A nanobody against a toxin-antitoxin repressor from a Verrucomicrobiota bacterium

The surface covered by the binder was largely helical, with exposed leucines set between charged and polar side chains and a strand lying nearby. It belonged to the cytotoxic translational repressor of a toxin-antitoxin stability system from a Verrucomicrobiota bacterium. The binder was a nanobody of 118 residues. None of the designs was made or assayed, and all structures and binding effects are predictions.

Target sequence: MLQIIFSPVSAKELAAMPRAVQLELLDGFQVLPSDFEKADEKYGVLTRGGKTIYRYRVKDYRIYFEKRDDIINVLCVLNKNTFKDFLYRSKWPMSEDQLLQENPKFWQLLENR

Starting binder: QVQLQESGGGLVQAGGSLRLSCAASAALDNIYASGWYRQAPGKERAAAAAAWSDGTIYAADSVKGRFTISRDNAKNTVYLQMNSLKPEDTAVYYCAALERTDGLPPYWGQGTQVTVSS

Backbone model:
């Protein structure tokens, strides 16, 4: 059984989300281990400097977490609209995951979680 | 370790009522949220109704005004009163409870079948 852990910051972010989104998120983390190994619309994978994190999508929210064995550690919850500071790119068509993966500020945010 | 057990499901005619119960095996003093999810045939499981410790209530648009969630702390039981049932409410209903948001997964029941005939 997966054990899901929220950091103090991510727990506050969860509690601040709309109640319907909270319910959908908590149901959605009933994921078999094999499902984490396949990137799709449900979740993605971001890698930088040897670190790997995963993304789960709930409506306009993105949940970023790391996984070790049967433990899921939630690092942050971002709203689609709060991506604006991370997503400014005028030259290339890139996905949200690609833009965040290449943004040092995003990875600095995760380090204090 | 808390275990949840649903009861009160069954067959009912459209327009009828049912009350589902979700009994916990031990006192749930630190419950942040509790509620009912349902999974209709061929559909993904989704929240139907839920309650938070601060008194906030959620009900899906499809059940607003018809489903009421309540709790009896003395009996460690959460209830779902379902009125004006429709065939579209046919599903397996699961209760869930989350103690804190800071490190424990939700507890889940095994589900109870509700079938609404036309």

Residues are numbered sequentially along each chain, without an antibody numbering scheme. In the starting model, the binder's CDR1 and CDR2 loops gathered around target R19, Q22 and L23, while its framework met target L23, D27 and Q30. Each round mutated the current lead, meaning the best design up to that point.

Round 1. Our model estimated that Y32->A, in the binder's CDR1, greatly diminished binding. The tyrosine had formed hydrogen bonds with target R19 and Q22. A methyl side chain can make neither bond, which may explain why the variant had no reliable placement.

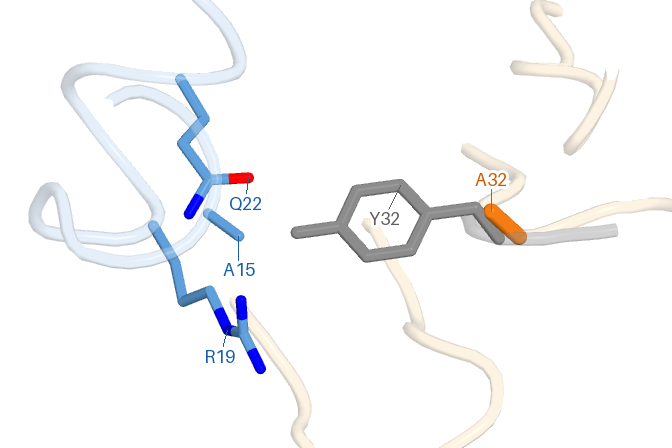
Y32->A laid onto the earlier pose, with the old side chain in gray, the new one in orange and target A15, R19 and Q22 in blue. Dashes in these pictures mark polar contacts in a single prediction; the description keeps to bonds found in a majority of the models.

Round 2. The T56->Q variant, altered in CDR2, was predicted to bind far less strongly than the current lead. Threonine had rested against target R19, whereas with glutamine the binder's position became uncertain. The longer, more flexible side chain may have fitted poorly beside the arginine.

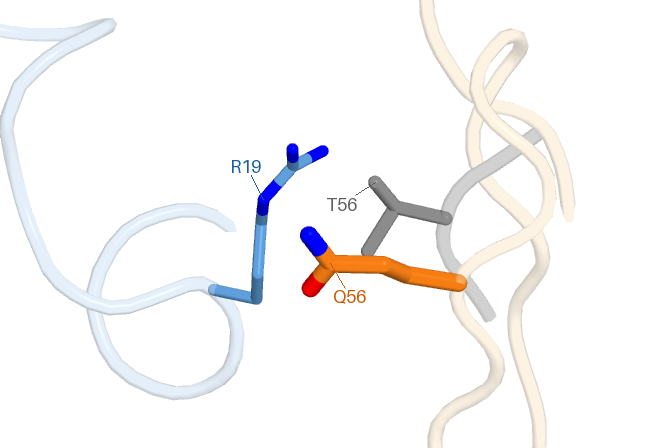
Binder mutation T56->Q beside target R19.

Round 3. With T56->N, the modelled binder held the target far less firmly. No dependable arrangement replaced the one in which threonine touched target R19. Asparagine is shorter than glutamine, so length alone seemed an unlikely cause, and threonine's branched shape or hydroxyl may have mattered.

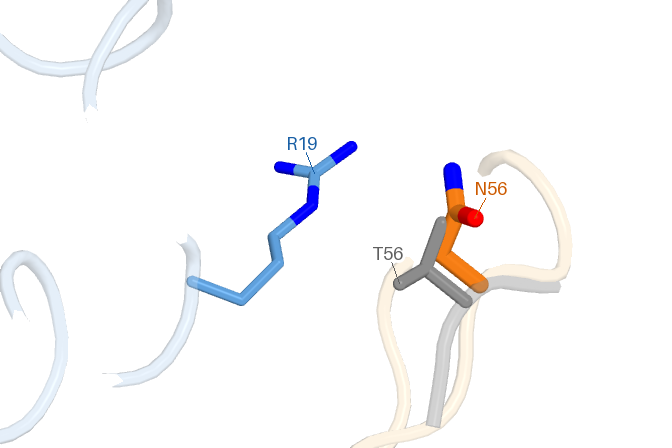
Binder mutation T56->N beside target R19.

Round 4. The calculation indicated that Y58->L, in CDR2, sharply weakened binding. The tyrosine had lain against target A20 and L23, and the leucine variant could not be placed with confidence. Hydrophobic character alone apparently did not replace the broad ring.

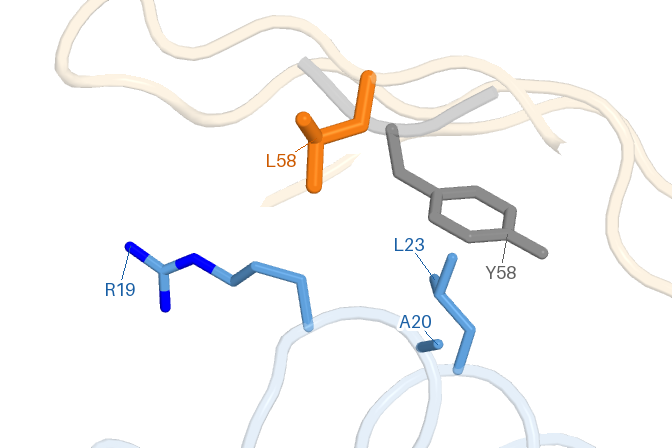
Y58->L laid onto the earlier pose, near target R19, A20 and L23.

Round 5. The W52->Q variant, also in CDR2, was expected to bind much less strongly than the current lead. Tryptophan had covered target R19 and L23 and hydrogen-bonded to Q22. Glutamine can donate such a bond but offers little nonpolar surface, a plausible reason why no clear binding mode emerged.

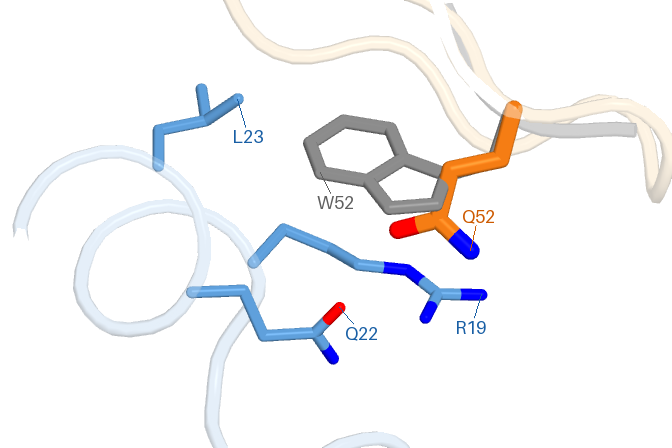
W52->Q laid onto the earlier pose, near target R19, Q22 and L23.

Round 6. With W52->M, the binder was predicted to hold the target less firmly. The penalty was smaller than for glutamine, perhaps because methionine better mimicked the ring's nonpolar contact with target R19 and L23, although its own contacts remained uncertain.

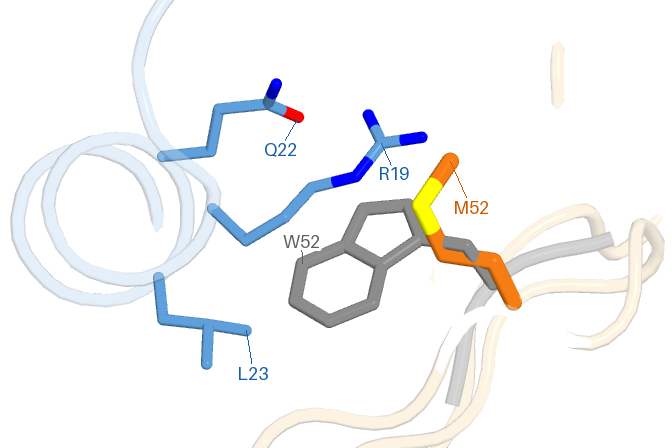
W52->M laid onto the earlier pose, near target R19, Q22 and L23.

Round 7. Our model estimated that Y58->N severely reduced binding. The complex was poorly defined, and a small polar amide was presumably ill suited to the nonpolar patch of target A20 and L23 that tyrosine had covered.

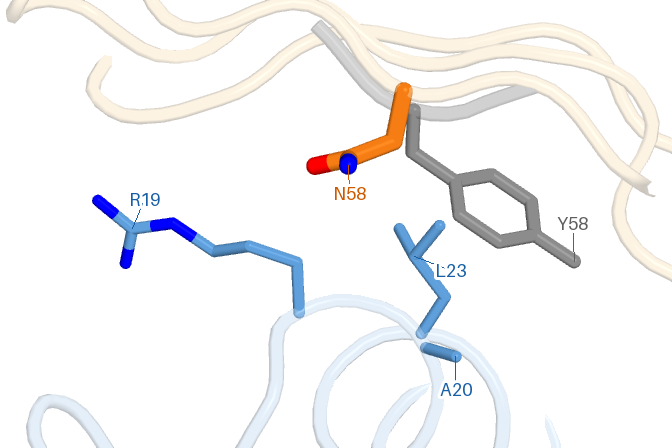
Y58->N laid onto the earlier pose, near target R19, A20 and L23.

Round 8. The L104->F variant, altered in CDR3, was predicted to bind more strongly than the current lead. Leucine had only grazed target I4, whereas phenylalanine settled among target I4, F6, L14, L26 and F29. The larger, flat side chain seemed to fill a hydrophobic recess between strand and helices. This variant replaced the starting design as the current lead.

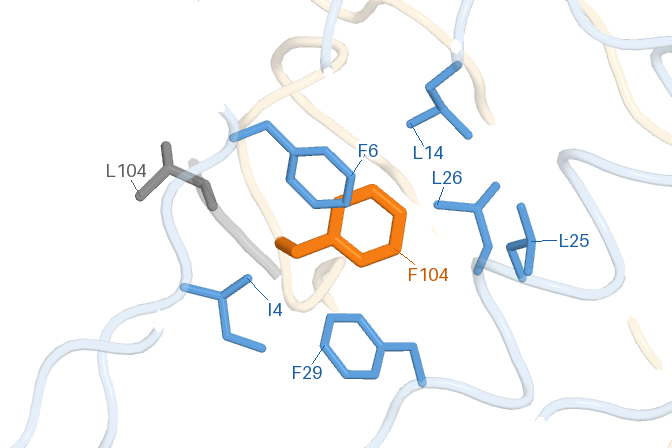
L104->F, with the old binder laid onto the new pose, among target I4, F6, L14, L26 and F29.

Round 9. With W52->F, the modelled binder held the target about as firmly as before. Phenylalanine kept the contacts with target R19 and L23, but the hydrogen bond to Q22 disappeared, as did binder T56's contact with R19. Aromatic packing therefore appeared to matter more than either lost interaction. The current lead kept its tryptophan.

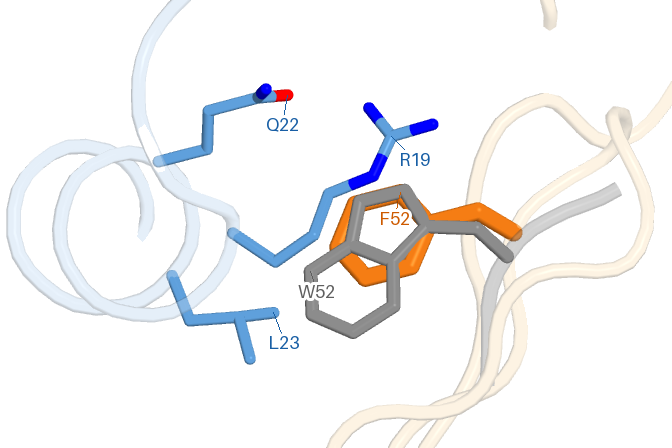
W52->F beside target R19, Q22 and L23.

Round 10. The calculation indicated that Y32->F greatly diminished binding. Only the hydroxyl was removed, yet the binder lost its well-defined position. This suggested that tyrosine's hydrogen bonding at target R19 and Q22 was important and that the ring alone was insufficient.

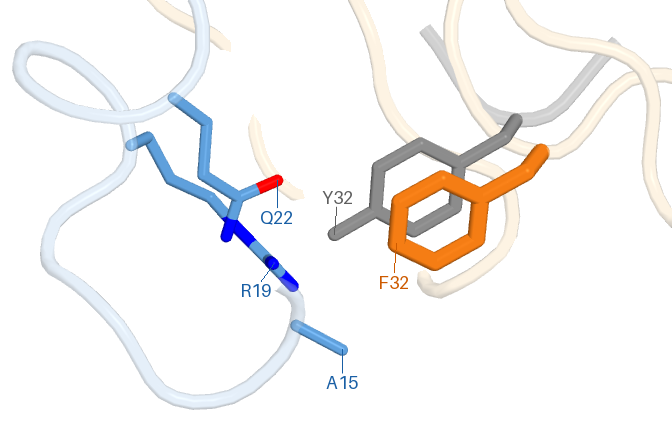
Y32->F beside target A15, R19 and Q22.

Round 11. The F104->M variant was expected to bind far less strongly than the current lead. The ring had nestled in the hydrophobic cluster around target F6, and methionine gave no trustworthy geometry. A flexible chain probably filled that space less well than a rigid ring.

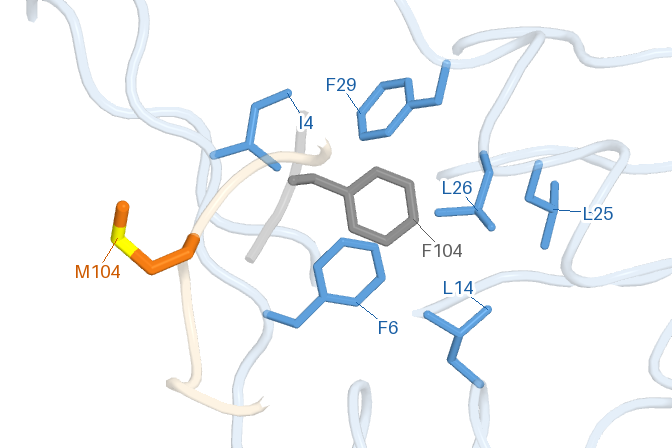
F104->M laid onto the earlier pose, among target I4, F6, L14, L26 and F29.

Round 12. With Y58->K, the computed hold on the target was far weaker. Lysine replaced the ring over target A20 and L23, leaving the placement unresolved. Its charge may have been unwelcome near target R19, but loss of tyrosine was the feature shared with the leucine and asparagine variants.

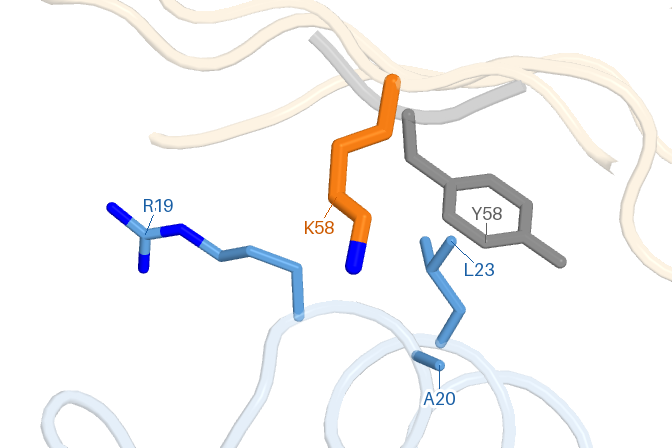
Y58->K laid onto the earlier pose, near target R19, A20 and L23.

Round 13. Our model estimated that Y32->I sharply reduced binding. No convincing complex formed, consistent with a hydrocarbon side chain being unable to reproduce tyrosine's hydrogen bonds to target R19 and Q22.

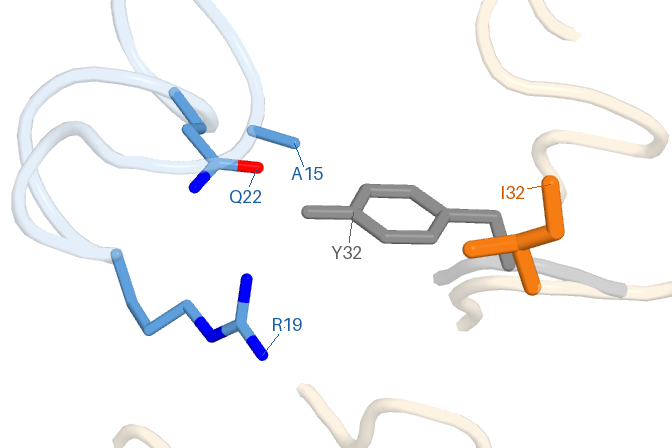
Y32->I beside target A15, R19 and Q22.

Round 14. The Y32->R variant was predicted to bind much less strongly than the current lead. Its contacts could not be assigned reliably. Arginine can donate hydrogen bonds, but it probably lacked tyrosine's geometry toward target Q22 and may have repelled target R19.

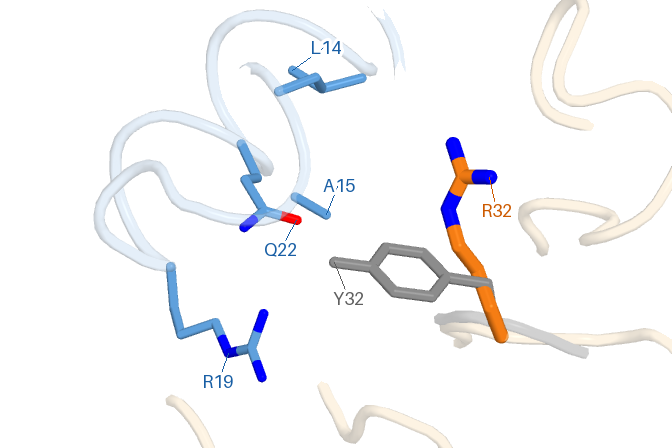
Y32->R laid onto the earlier pose, near target L14, A15, R19 and Q22.

Round 15. With F104->S, the modelled binder held the target far less firmly. Small, polar serine presumably could not replace the ring among target I4, F6, L14, L26 and F29, and the binder found no settled position.

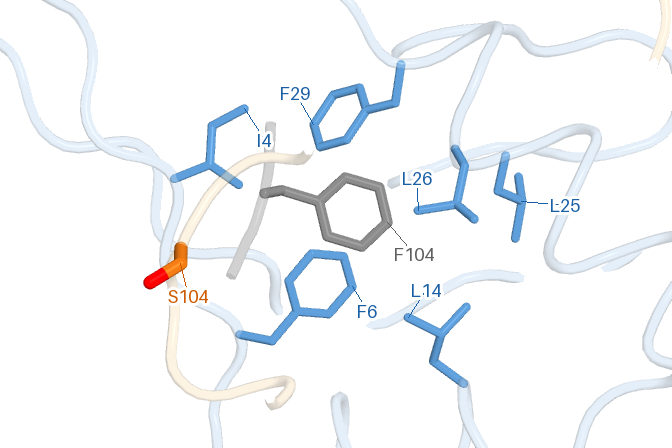
F104->S laid onto the earlier pose, among target I4, F6, L14, L26 and F29.

Round 16. The calculation indicated that P106->L, in CDR3, boosted binding. Leucine kept proline's contact with target L26 and added one with I4, while its backbone hydrogen-bonded to target Q3 and to the backbone of I4. The binder shifted, so that its F104 paired backbone to backbone with target F6 and touched A11 but left I4 and L14. Binder Y32 gained target A15, and binder Y58 lost target A20. Proline lacks a backbone NH, so replacing it may have freed the loop to pair with the target's strand. The mutation was carried forward.

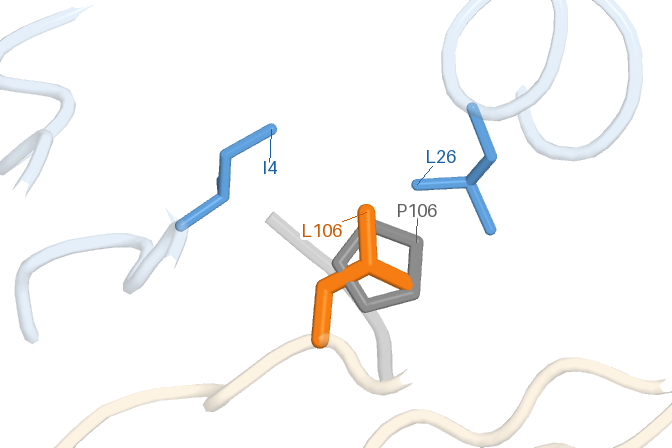
P106->L, with the old binder laid onto the new pose, beside target I4 and L26.

Round 17. The P105->W variant, altered in CDR3, was predicted to bind more strongly than the current lead. Proline had merely brushed target Q3, I4 and I5, whereas tryptophan lay against Q3 and I5, probably covering more of the strand with its broad ring. Binder F104 regained target L14, and framework Y94 reached target Q30. Binder L106 gained target F6 but lost its hydrogen bond to Q3. The mutation was kept.

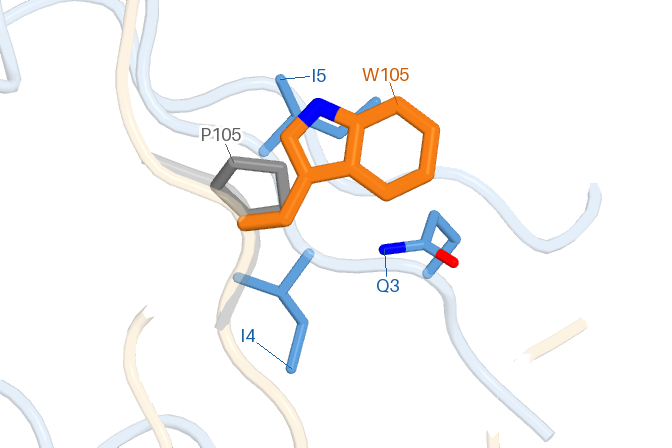
P105->W beside target Q3, I4 and I5.

The best design overall carried L104->F/P105->W/P106->L. It was predicted to bind far better than the starting design, with a confidently modelled interface.

Final binder: QVQLQESGGGLVQAGGSLRLSCAASAALDNIYASGWYRQAPGKERAAAAAAWSDGTIYAADSVKGRFTISRDNAKNTVYLQMNSLKPEDTAVYYCAALERTDGFWLYWGQGTQVTVSS

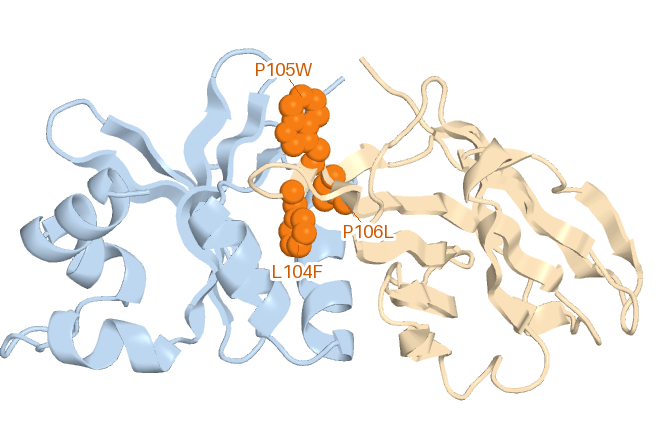
The whole final complex, with the target in pale blue, the binder in pale orange and the side chains changed from the start as orange spheres.

Against this target, the predictions favored a CDR3 that paired its backbone with target I4 and F6 and presented large hydrophobic side chains. In the final model, binder F104 met target F6, A11, L14 and A15, binder W105 covered target Q3 and I5, and binder L106 touched target I4, F6 and L26. Leucine, methionine and serine were inferior at position 104, as was proline at 105 and 106.

Around target R19, Q22 and L23, the predictions favored tyrosines at binder positions 32 and 58, threonine at 56, and either tryptophan or phenylalanine at 52. The changes to avoid were removal of the hydroxyl at 32, loss of the ring at 52 or 58, and an amide side chain at 56. Modelled salt bridges joined binder D54, R45 and E44 to target R19, D27 and K42, respectively, although no mutation tested their contribution.